# Side-chain changes in a nanobody directed at an ArsR/SmtB regulator

The starting design was a nanobody modelled with all three CDR loops and part of its framework against an ArsR/SmtB family transcription factor from Micromonosporaceae. All structures and binding effects described here were computed, and none was measured. Numbering is sequential along each chain, without an antibody scheme.

Target: MAESDRSATNEPIDTAAAVLQALASPIRLRIVLDVIDQEATAGELAERLGVGYTTLAKHLRHLRVAGLVRRRRSANHVRYVATPSAVLLVRAIFVTTGPDGEHGTQVRGALPRH

Starting nanobody: QVQLVESGGGLVQAGGSLRLSCAVSGRIPGASPKGWFRQAPGKEREFVATILVLFDSTLYADSVKGRFTISRDTAKNMVFLQMNSLKIEDTALYYCAVSLNLSPSGPERPENYDYWGQGTQVTVSS

Backbone model:
């Protein structure tokens, strides 16, 4: 009895791992960061990030399935925006990698000026 | 191309109000901090207010707390500065600025901002 019931106990962990896997990509992180506090079409994102449309569409699907971006229909366009969950996760990541974090991948210490 | 375009400056009597706008465009992440600085003639550029977008938090210079409010419109990618109870010492050229560092340790420091607008003049008269 019950051995087949292990999937129900592990389902939240598998979901969490899939969410983390969706963010474990520089391009997917850039997509999320782009659409925090602004909406974008897939075309606008492809242009801004300098990637091909087909490649971008695959990343958007990955993020959407993981609940990290949502689609919003507007008359003639589908626009993407970061979900509240994506914002919380990315916020936590950048706290750990910022100037007070341990990783030292700082962009601010020697940032170019005009 | 990154562009920051300020507007809404002008001449106003002390005690009056103005609302500054900054249109932000180009290859800038939506999560980038966005702020306002000002420079009066003969003085150094001074911090006014910033939004740490990723953290949904704001920081104000002590001299403007309670009188100025920074806000944003995500659909239009705009940043605003509502300035109430204006004083003669608020007279300055007001700049919009954006930082590419999403979590700057010194968000009040101009050297932490990577892009700047040309500024909009605010003149407060007695």
């Amino acid at each position: 009895m019950a051995e087949s019931d292990r999937s129900a106990t592990n389902e939240p962990i598998d979901t969490a791992a899939a969410v983390l896997q969706a963010l474990a990509s520089p391009i997917r992180l850039r997509i999320v960061l782009d659409v925090i506090d602004q909406e974008a079409t897939a075309g606008e994102l492809a242009e801004r990030l300098g990637v091909g449309y087909t490649t971008l569409a695959k990343h958007l699907r990955h993020l959407r399935v993981a609940g990290l971006v949502r689609r919003r229909r507007s008359a003639n366009h589908v626009r993407y925006v970061a979900t509240p969950s994506a914002v919380l996760l990315v916020r936590a990541i950048f706290v750990t990698t910022g100037p007070d974090g341990e990783h030292g991948t700082q962009v601010r210490g020697a940032l170019p000026r005009h | 191309q990154v562009q920051l375009v300020e507007s809404g400056g002008g001449l106003v009597q002390a005690g009056g109000s103005l609302r500054l706008s900054c249109a932000v465009s180009g290859r800038i992440p939506g999560a980038s901090p966005k702020g306002w600085f000002r420079q009066a003639p003969g003085k150094e550029r001074e911090f006014v207010a910033t939004i740490l977008v990723l953290f949904d938090s704001t920081l104000y210079a002590d001299s403007v707390k309670g009188r100025f409010t920074i806000s944003r419109d995500t659909a239009k990618n705009m940043v605003f500065l509502q300035m109430n109870s204006l004083k003669i010492e608020d007279t300055a050229l007001y700049y919009c600025a954006v930082s590419l560092n999403l979590s700057p340790s010194g968000p009040e420091r101009p050297e932490n901002y990577d892009y700047w607008g040309q500024g909009t003049q605010v003149t407060v008269s007695s």

CDR1 lay along the target's helical Leu33 and Asp34 and reached its Arg48. In CDR2, Leu54 and Phe55 covered a second helical surface, formed by target Val90, Arg91, Phe94 and Val95. Leu102 of CDR3 bridged the two regions, while framework Arg72 formed a salt bridge with target Asp37. Each variant was made from, and compared with, the running best.

## Val53Leu and Leu54Gly

In CDR2, Val53 had packed against target Asp37, and Leu54 against Val90, Arg91 and Phe94. For this variant, predicted affinity declined sharply. No reliable pose emerged. Glycine would leave a largely hydrophobic patch uncovered, although the two changes were not separated.

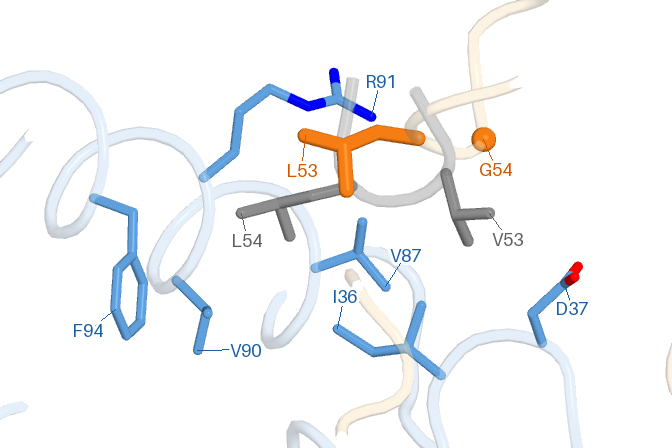
Val53Leu and Leu54Gly, overlaid on the earlier pose near target Asp37, Val90, Arg91 and Phe94, with old side chains gray, new ones orange and target residues blue. In every panel, a dashed line is a polar contact in that particular model; the discussion ignores those that don't recur across predictions.

## Val53Ala, Ser103Glu and Pro104Gly

Val53 had rested on target Asp37; in CDR3, Ser103 had grazed target Pro99 and Pro104 had no lasting partner. The predicted consequence was greatly weakened binding. The complex could not be modelled with confidence. Lost packing, an added charge or a more flexible loop could each have contributed.

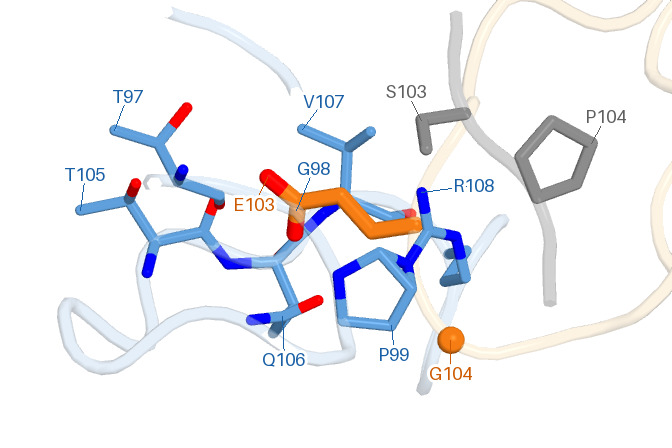
Ser103Glu and Pro104Gly, overlaid on the earlier pose near target Gly98, Pro99 and Gln106.

## Asn101Ser

Asn101 of CDR3 had made no stable contact. Its replacement brought essentially no change in predicted binding. Serine also found no partner, though the pose shifted and the backbone of binder Ile28 gained a hydrogen bond to target Gln38. Either small polar residue seemed acceptable.

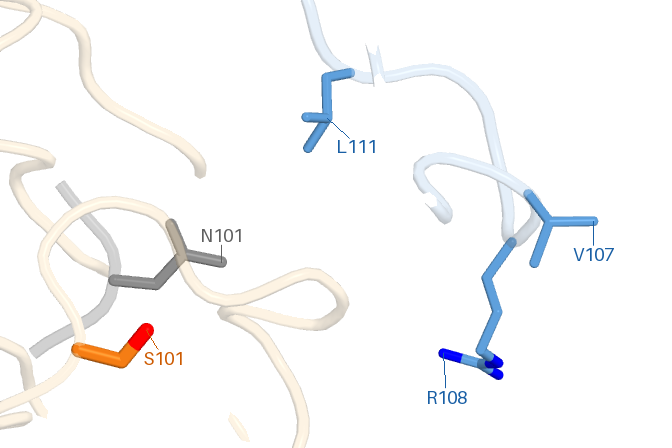
Asn101Ser near target Val107, Arg108 and Leu111.

## Phe55Ile, Asn101Arg and Ser105Phe

Phe55 had packed on target Arg91 and Val95, whereas Asn101 and Ser105 of CDR3 had no steady contacts. Given these changes, modelled binding dropped. The pose was uncertain. Isoleucine may not replace a flat aromatic face, but the two bulkier CDR3 residues could also have been responsible.

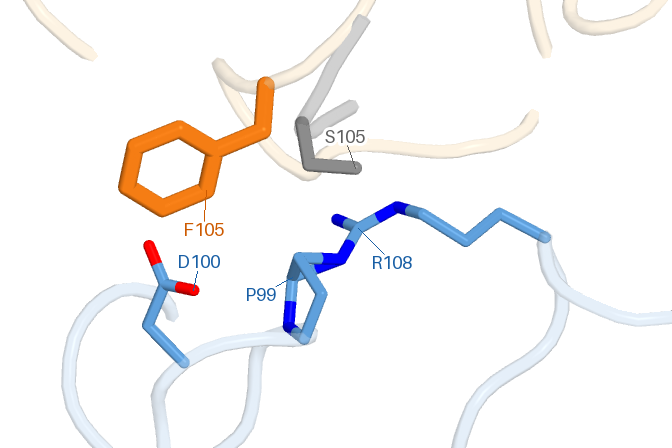
Ser105Phe, overlaid on the earlier pose near target Pro99, Asp100 and Arg108.

## Ala31Tyr, Pro104Tyr and Glu111Asp

Ala31 of CDR1 had shared a backbone hydrogen bond with target Leu33 and packed on Ile36. In CDR3, Pro104 was unengaged and Glu111 brushed target Arg113. After these changes, the nanobody was predicted to bind much as before.

Tyr31 kept the backbone bond and packed on Leu33, Tyr104 skimmed target Thr97 and Gln106, and Asp111 had no partner. The shifted pose gained the Ile28 bond to target Gln38 but lost packing on Asp37, so gains and losses may have cancelled. The starting design remained the running best.

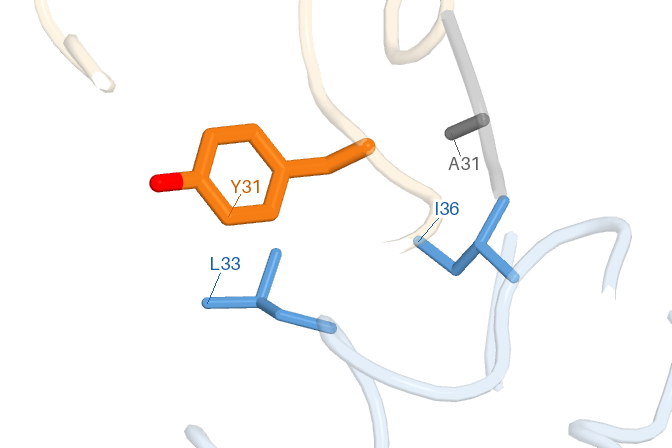
Ala31Tyr beside target Leu33 and Ile36.

## Gly30Arg

Gly30 of CDR1 had formed backbone hydrogen bonds with target Leu33 and Asp34. For the Gly30Arg variant, predicted affinity improved, and it became the running best.

The contacts did not readily explain this. The arginine lay near the like-charged target Arg48, and the shifted pose lost several interactions, including the CDR1 backbone bonds to Leu33, while binder Ser105 gained a hydrogen bond to target Asp100. The nearby acidic target residues may have favored a positive charge.

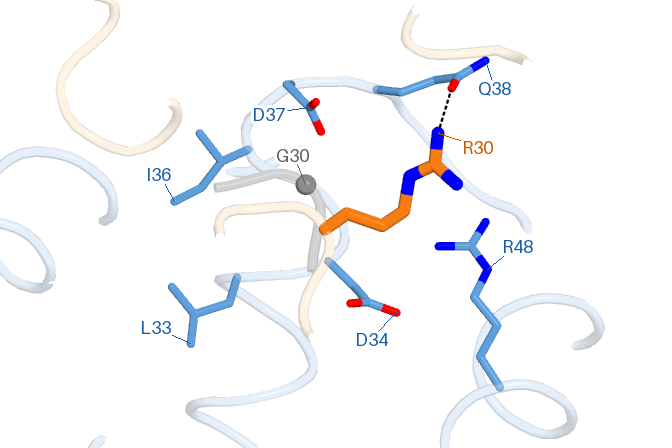
Gly30Arg among target Leu33, Asp34, Gln38 and Arg48.

## Phe55Tyr and Ser103Ala

Phe55 had lain against target Arg91 and Val95, and Ser103 had lightly touched Phe94, Gly98 and Pro99. The computed consequence was weakened binding. No dependable pose was found. A tyrosine hydroxyl may be poorly accommodated beside Val95, though loss of the serine hydroxyl could also have mattered.

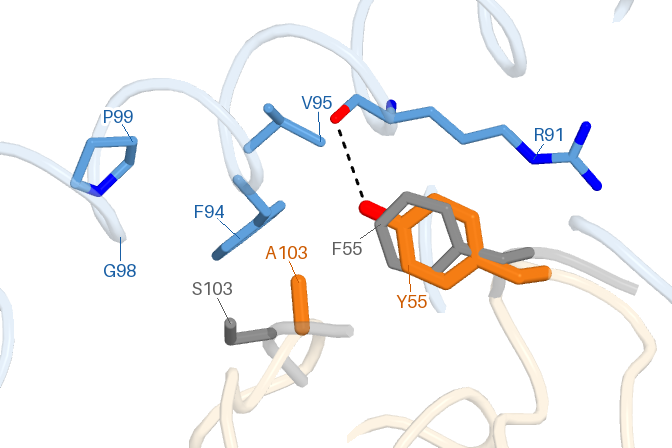
Phe55Tyr and Ser103Ala near target Arg91, Phe94, Val95 and Pro99.

## Leu102Pro, Ser103Asn and Glu108Tyr

In CDR3, Leu102 had packed on target Leu33 and Phe94, Ser103 had made only glancing contact, and Glu108 had no regular partner. The combination gave a better predicted binder and was carried forward.

Pro102 retained both contacts, and Asn103 packed on Phe94 and hydrogen-bonded to its backbone. Tyr108 remained unengaged. As the pose shifted, binder Ser105 moved from target Asp100 to Pro99. A stiffer loop with a new polar anchor is a plausible explanation, but no change could be credited individually.

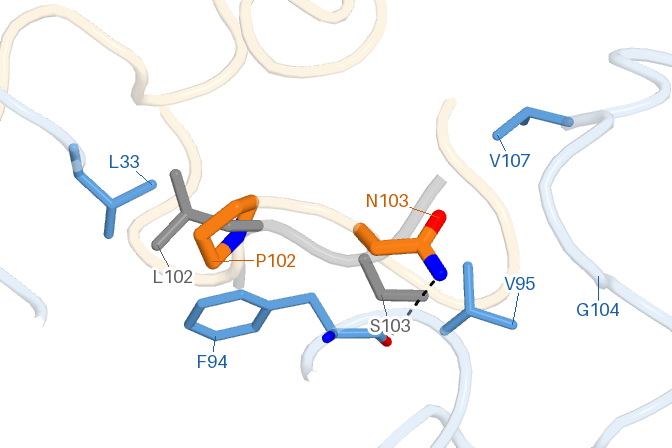
Leu102Pro and Ser103Asn near target Leu33, Phe94 and Val95, with the earlier binder overlaid on the new pose.

## Ile28Lys, Phe55Gln and Asn103Leu

Ile28 of CDR1 had grazed target Asp34, Phe55 had covered Arg91 and Val95, and Asn103 had bonded to the Phe94 backbone. With these changes, predicted binding dropped steeply. The nanobody could not be placed reliably. Glutamine offers less nonpolar surface and a leucine side chain cannot hydrogen-bond, so two anchors may have been lost together.

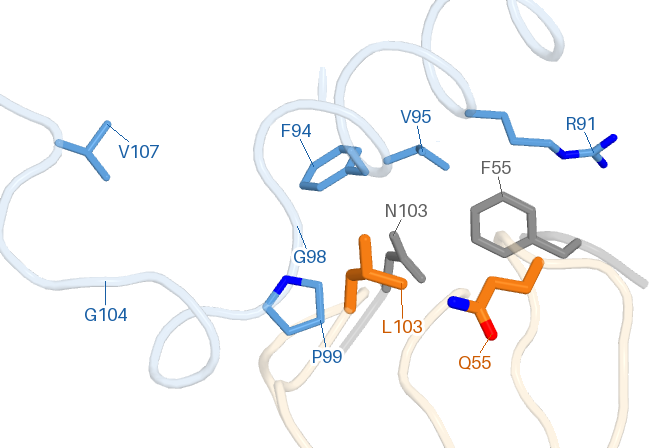
Phe55Gln and Asn103Leu near target Arg91, Phe94, Val95 and Pro99.

## Leu54Phe and Pro102Ser

Both Leu54 and Pro102 had packed on target Phe94, the former also on Val90 and Arg91, the latter on Leu33. After these changes, the nanobody was expected to bind far more loosely. Its pose was unresolved. Phenylalanine may have crowded the patch, while serine would supply neither the rigidity nor the nonpolar surface of proline.

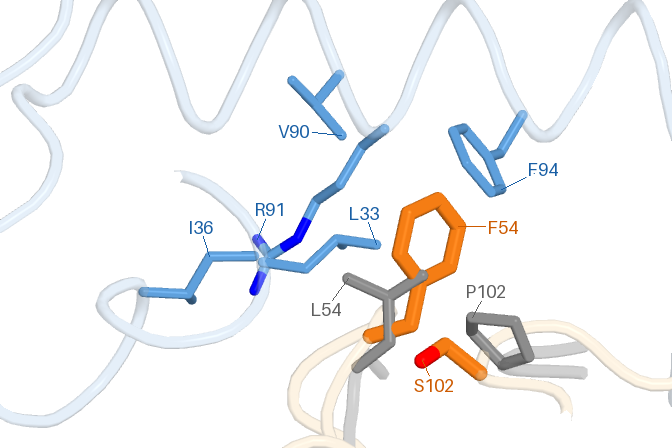
Leu54Phe and Pro102Ser around target Leu33, Val90, Arg91 and Phe94.

## Pro29Phe and Tyr108Leu

Pro29 of CDR1 by now only brushed target Asp34, and Tyr108 had no stable contact. For this variant, computed affinity improved, making it the running best.

Phe29 packed on target Leu33 and Asp34, while Leu108 made no steady contact. Binder Arg30 gained a salt bridge with Asp34 and a hydrogen bond to the Gln38 backbone, and Ile28 formed a backbone bond with target Arg48. The ring probably helped seat CDR1, although its effect was not isolated.

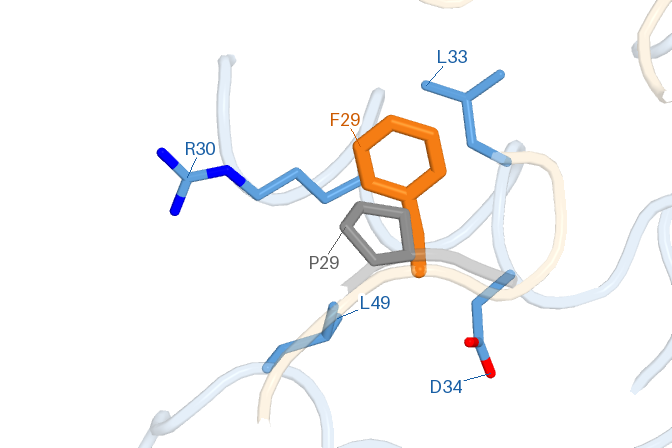
Pro29Phe beside target Arg30, Leu33, Asp34 and Leu49.

## Arg27Tyr and Arg30Ile

In CDR1, Arg27 had packed on target Arg48 and Gly50. Binder Arg30 had paired with Asp34 and bonded to the backbones of Asp34, Gln38 and Glu39. The modelled consequence was weakened binding.

Tyr27 retained only Arg48, and Ile30 kept just packing and a backbone bond with Asp34. The pose shifted, breaking the Ile28 bond to target Arg48. Loss of the arginine's polar network was a likely contributor.

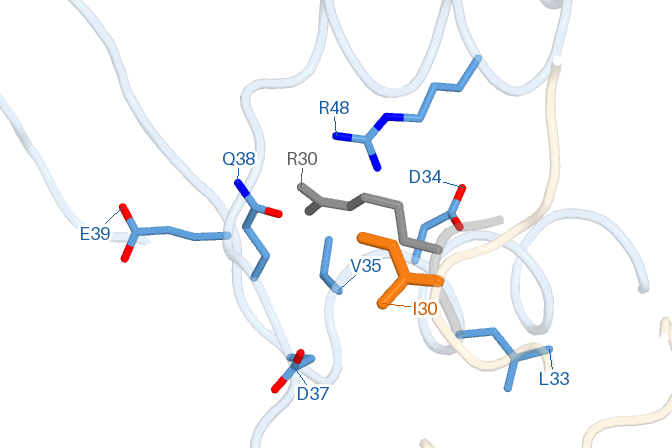
Arg30Ile near target Asp34, Gln38, Glu39 and Arg48.

## Pro102Val

Pro102 had spanned target Leu33 and Phe94. Valine here gave a much worse predicted binder. It reached only Phe94, and in the shifted pose binder Phe29 left Leu33 and Asp34 for the target's Arg30, while Ile28 lost its backbone bond. Since leucine had also spanned both residues, reaching Leu33 appeared to matter beyond hydrophobicity alone.

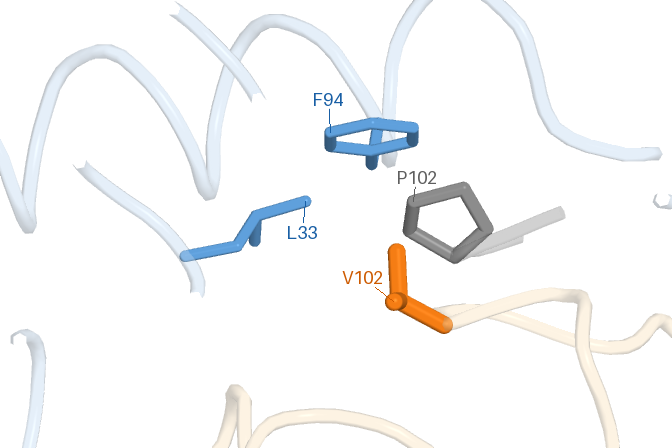
Pro102Val beside target Leu33 and Phe94.

## Arg30Gly

Binder Arg30, which had engaged target Asp34, Gln38 and Glu39, was returned to glycine. Given this reversal, predicted binding dropped. Gly30 kept only a backbone bond to Asp34. The pose shifted, and binder Ile28 and Leu54 lost target Arg48 and Leu33, respectively, though some starting contacts returned. This single change suggested that the arginine's polar bonds outweighed any repulsion from target Arg48.

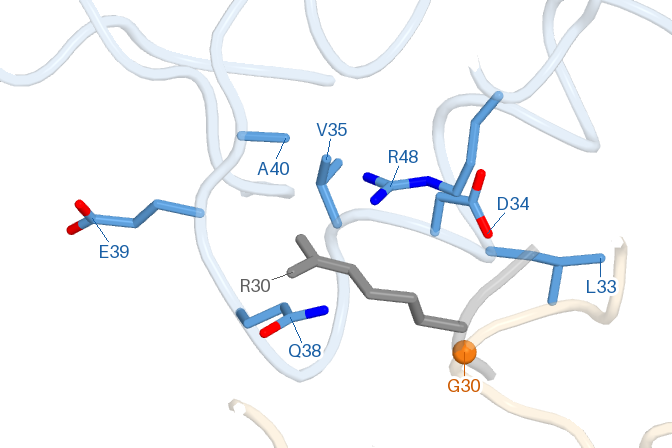
Arg30Gly near target Asp34, Gln38, Glu39 and Arg48.

## Arg30Gly and Arg109Leu

Removal of binder Arg30, the partner of target Asp34, was combined with a change at the unengaged Arg109 of CDR3. Afterwards, the nanobody was predicted to bind more loosely. Gly30 again kept only its backbone bond, Leu109 found no partner, and the shifted pose also lost the hydrogen bond from framework Thr74 to target Asp37. The missing Arg30 side chain probably sufficed to explain the decline.

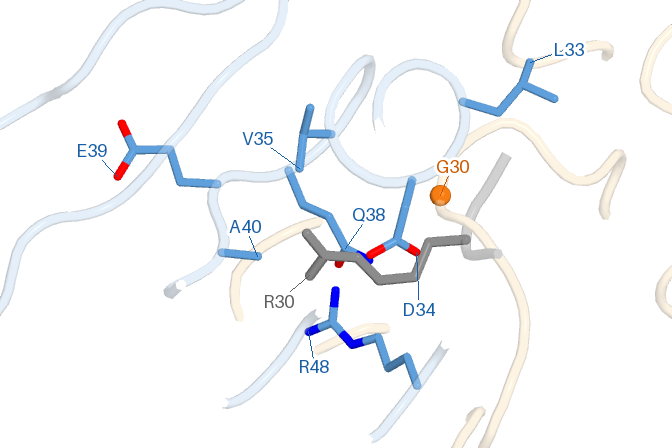
Arg30Gly in the double variant, near target Asp34, Gln38 and Glu39.

## Leu54Tyr

Leu54 had packed among target Leu33, Val90, Arg91 and Phe94, with its backbone bonded to Arg91. For the Leu54Tyr variant, predicted affinity declined sharply. No trustworthy pose was obtained. This isolated change suggested a pocket suited to leucine and unable to accept a larger ring with a polar tip.

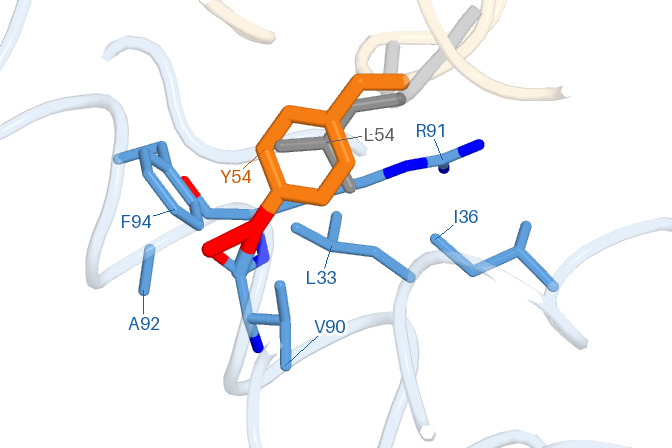
Leu54Tyr among target Leu33, Val90, Arg91 and Phe94.

## Arg27Asn, Leu54Glu and Pro102Tyr

Arg27 had contacted target Arg48 and Gly50, while Leu54 and Pro102 had shared Leu33 and Phe94. The expected consequence was severely weakened binding. The pose could not be established. Burying glutamate in a nonpolar pocket would be costly even near target Arg91, and Tyr102 may have added crowding.

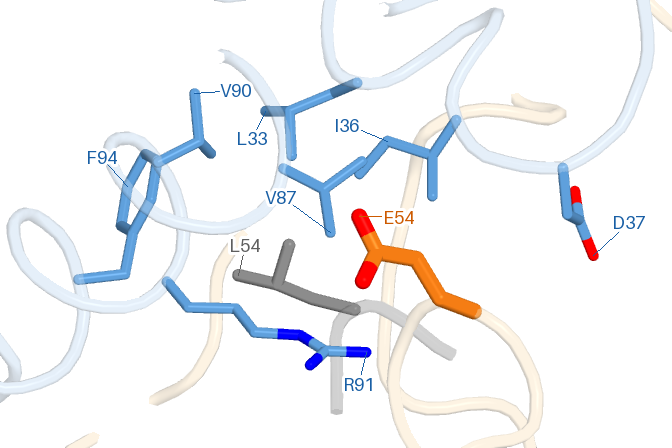
Leu54Glu, overlaid on the earlier pose near target Leu33, Val90, Arg91 and Phe94.

## Leu108Arg

Leu108 of CDR3 had no persistent target contact. Arginine here produced a better predicted binder, which became the running best. It too lacked a steady partner; elsewhere, framework Ala75 gained packing on target Gln38 and binder Arg27 lost it on Arg48. These contacts left the improvement unexplained.

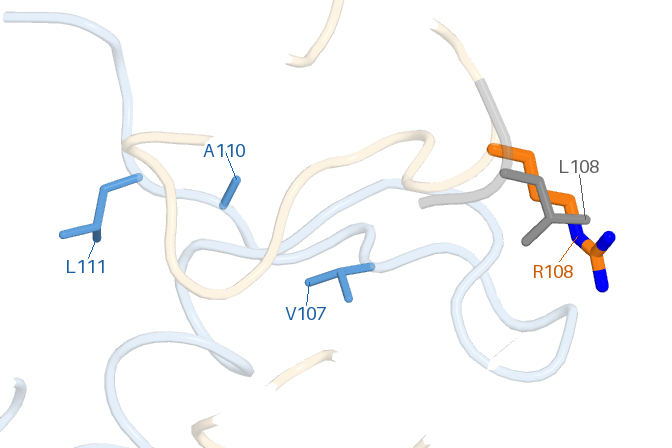
Leu108Arg near target Val107, Ala110 and Leu111.

## The resulting design

The best design overall carried Pro29Phe, Gly30Arg, Leu102Pro, Ser103Asn and Glu108Arg. It was predicted to bind far better than the starting nanobody, with a confidently modelled interface.

Final nanobody: QVQLVESGGGLVQAGGSLRLSCAVSGRIFRASPKGWFRQAPGKEREFVATILVLFDSTLYADSVKGRFTISRDTAKNMVFLQMNSLKIEDTALYYCAVSLNPNPSGPRRPENYDYWGQGTQVTVSS

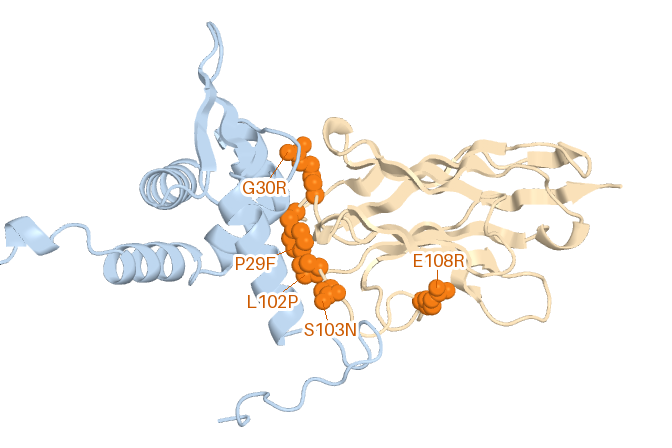
The final complex, with the target pale blue, the nanobody pale orange and side chains differing from the start as orange spheres.

## What the target asks of a binder

The predictions favored close nonpolar coverage of target Leu33, Val90, Phe94 and Val95. On the binder, this meant leucine at 54 and a residue at 102, such as proline, that reached both Leu33 and Phe94. Phenylalanine at 29 and 55 and asparagine at 103, bonded to the Phe94 backbone, were also favored, although these were only tested alongside other changes.

At the polar edge, the models favored arginine at binder position 30 to engage target Asp34 and the Gln38 and Glu39 backbones, with framework Arg72 and Thr74 holding Asp37. Arginine at 108 was preferred over leucine without an evident contact.

The changes most clearly disfavored were tyrosine at 54, valine at 102 and loss of the arginine at 30. Every variant that replaced Leu54 or Phe55 was predicted to bind more weakly and lacked a reliable pose.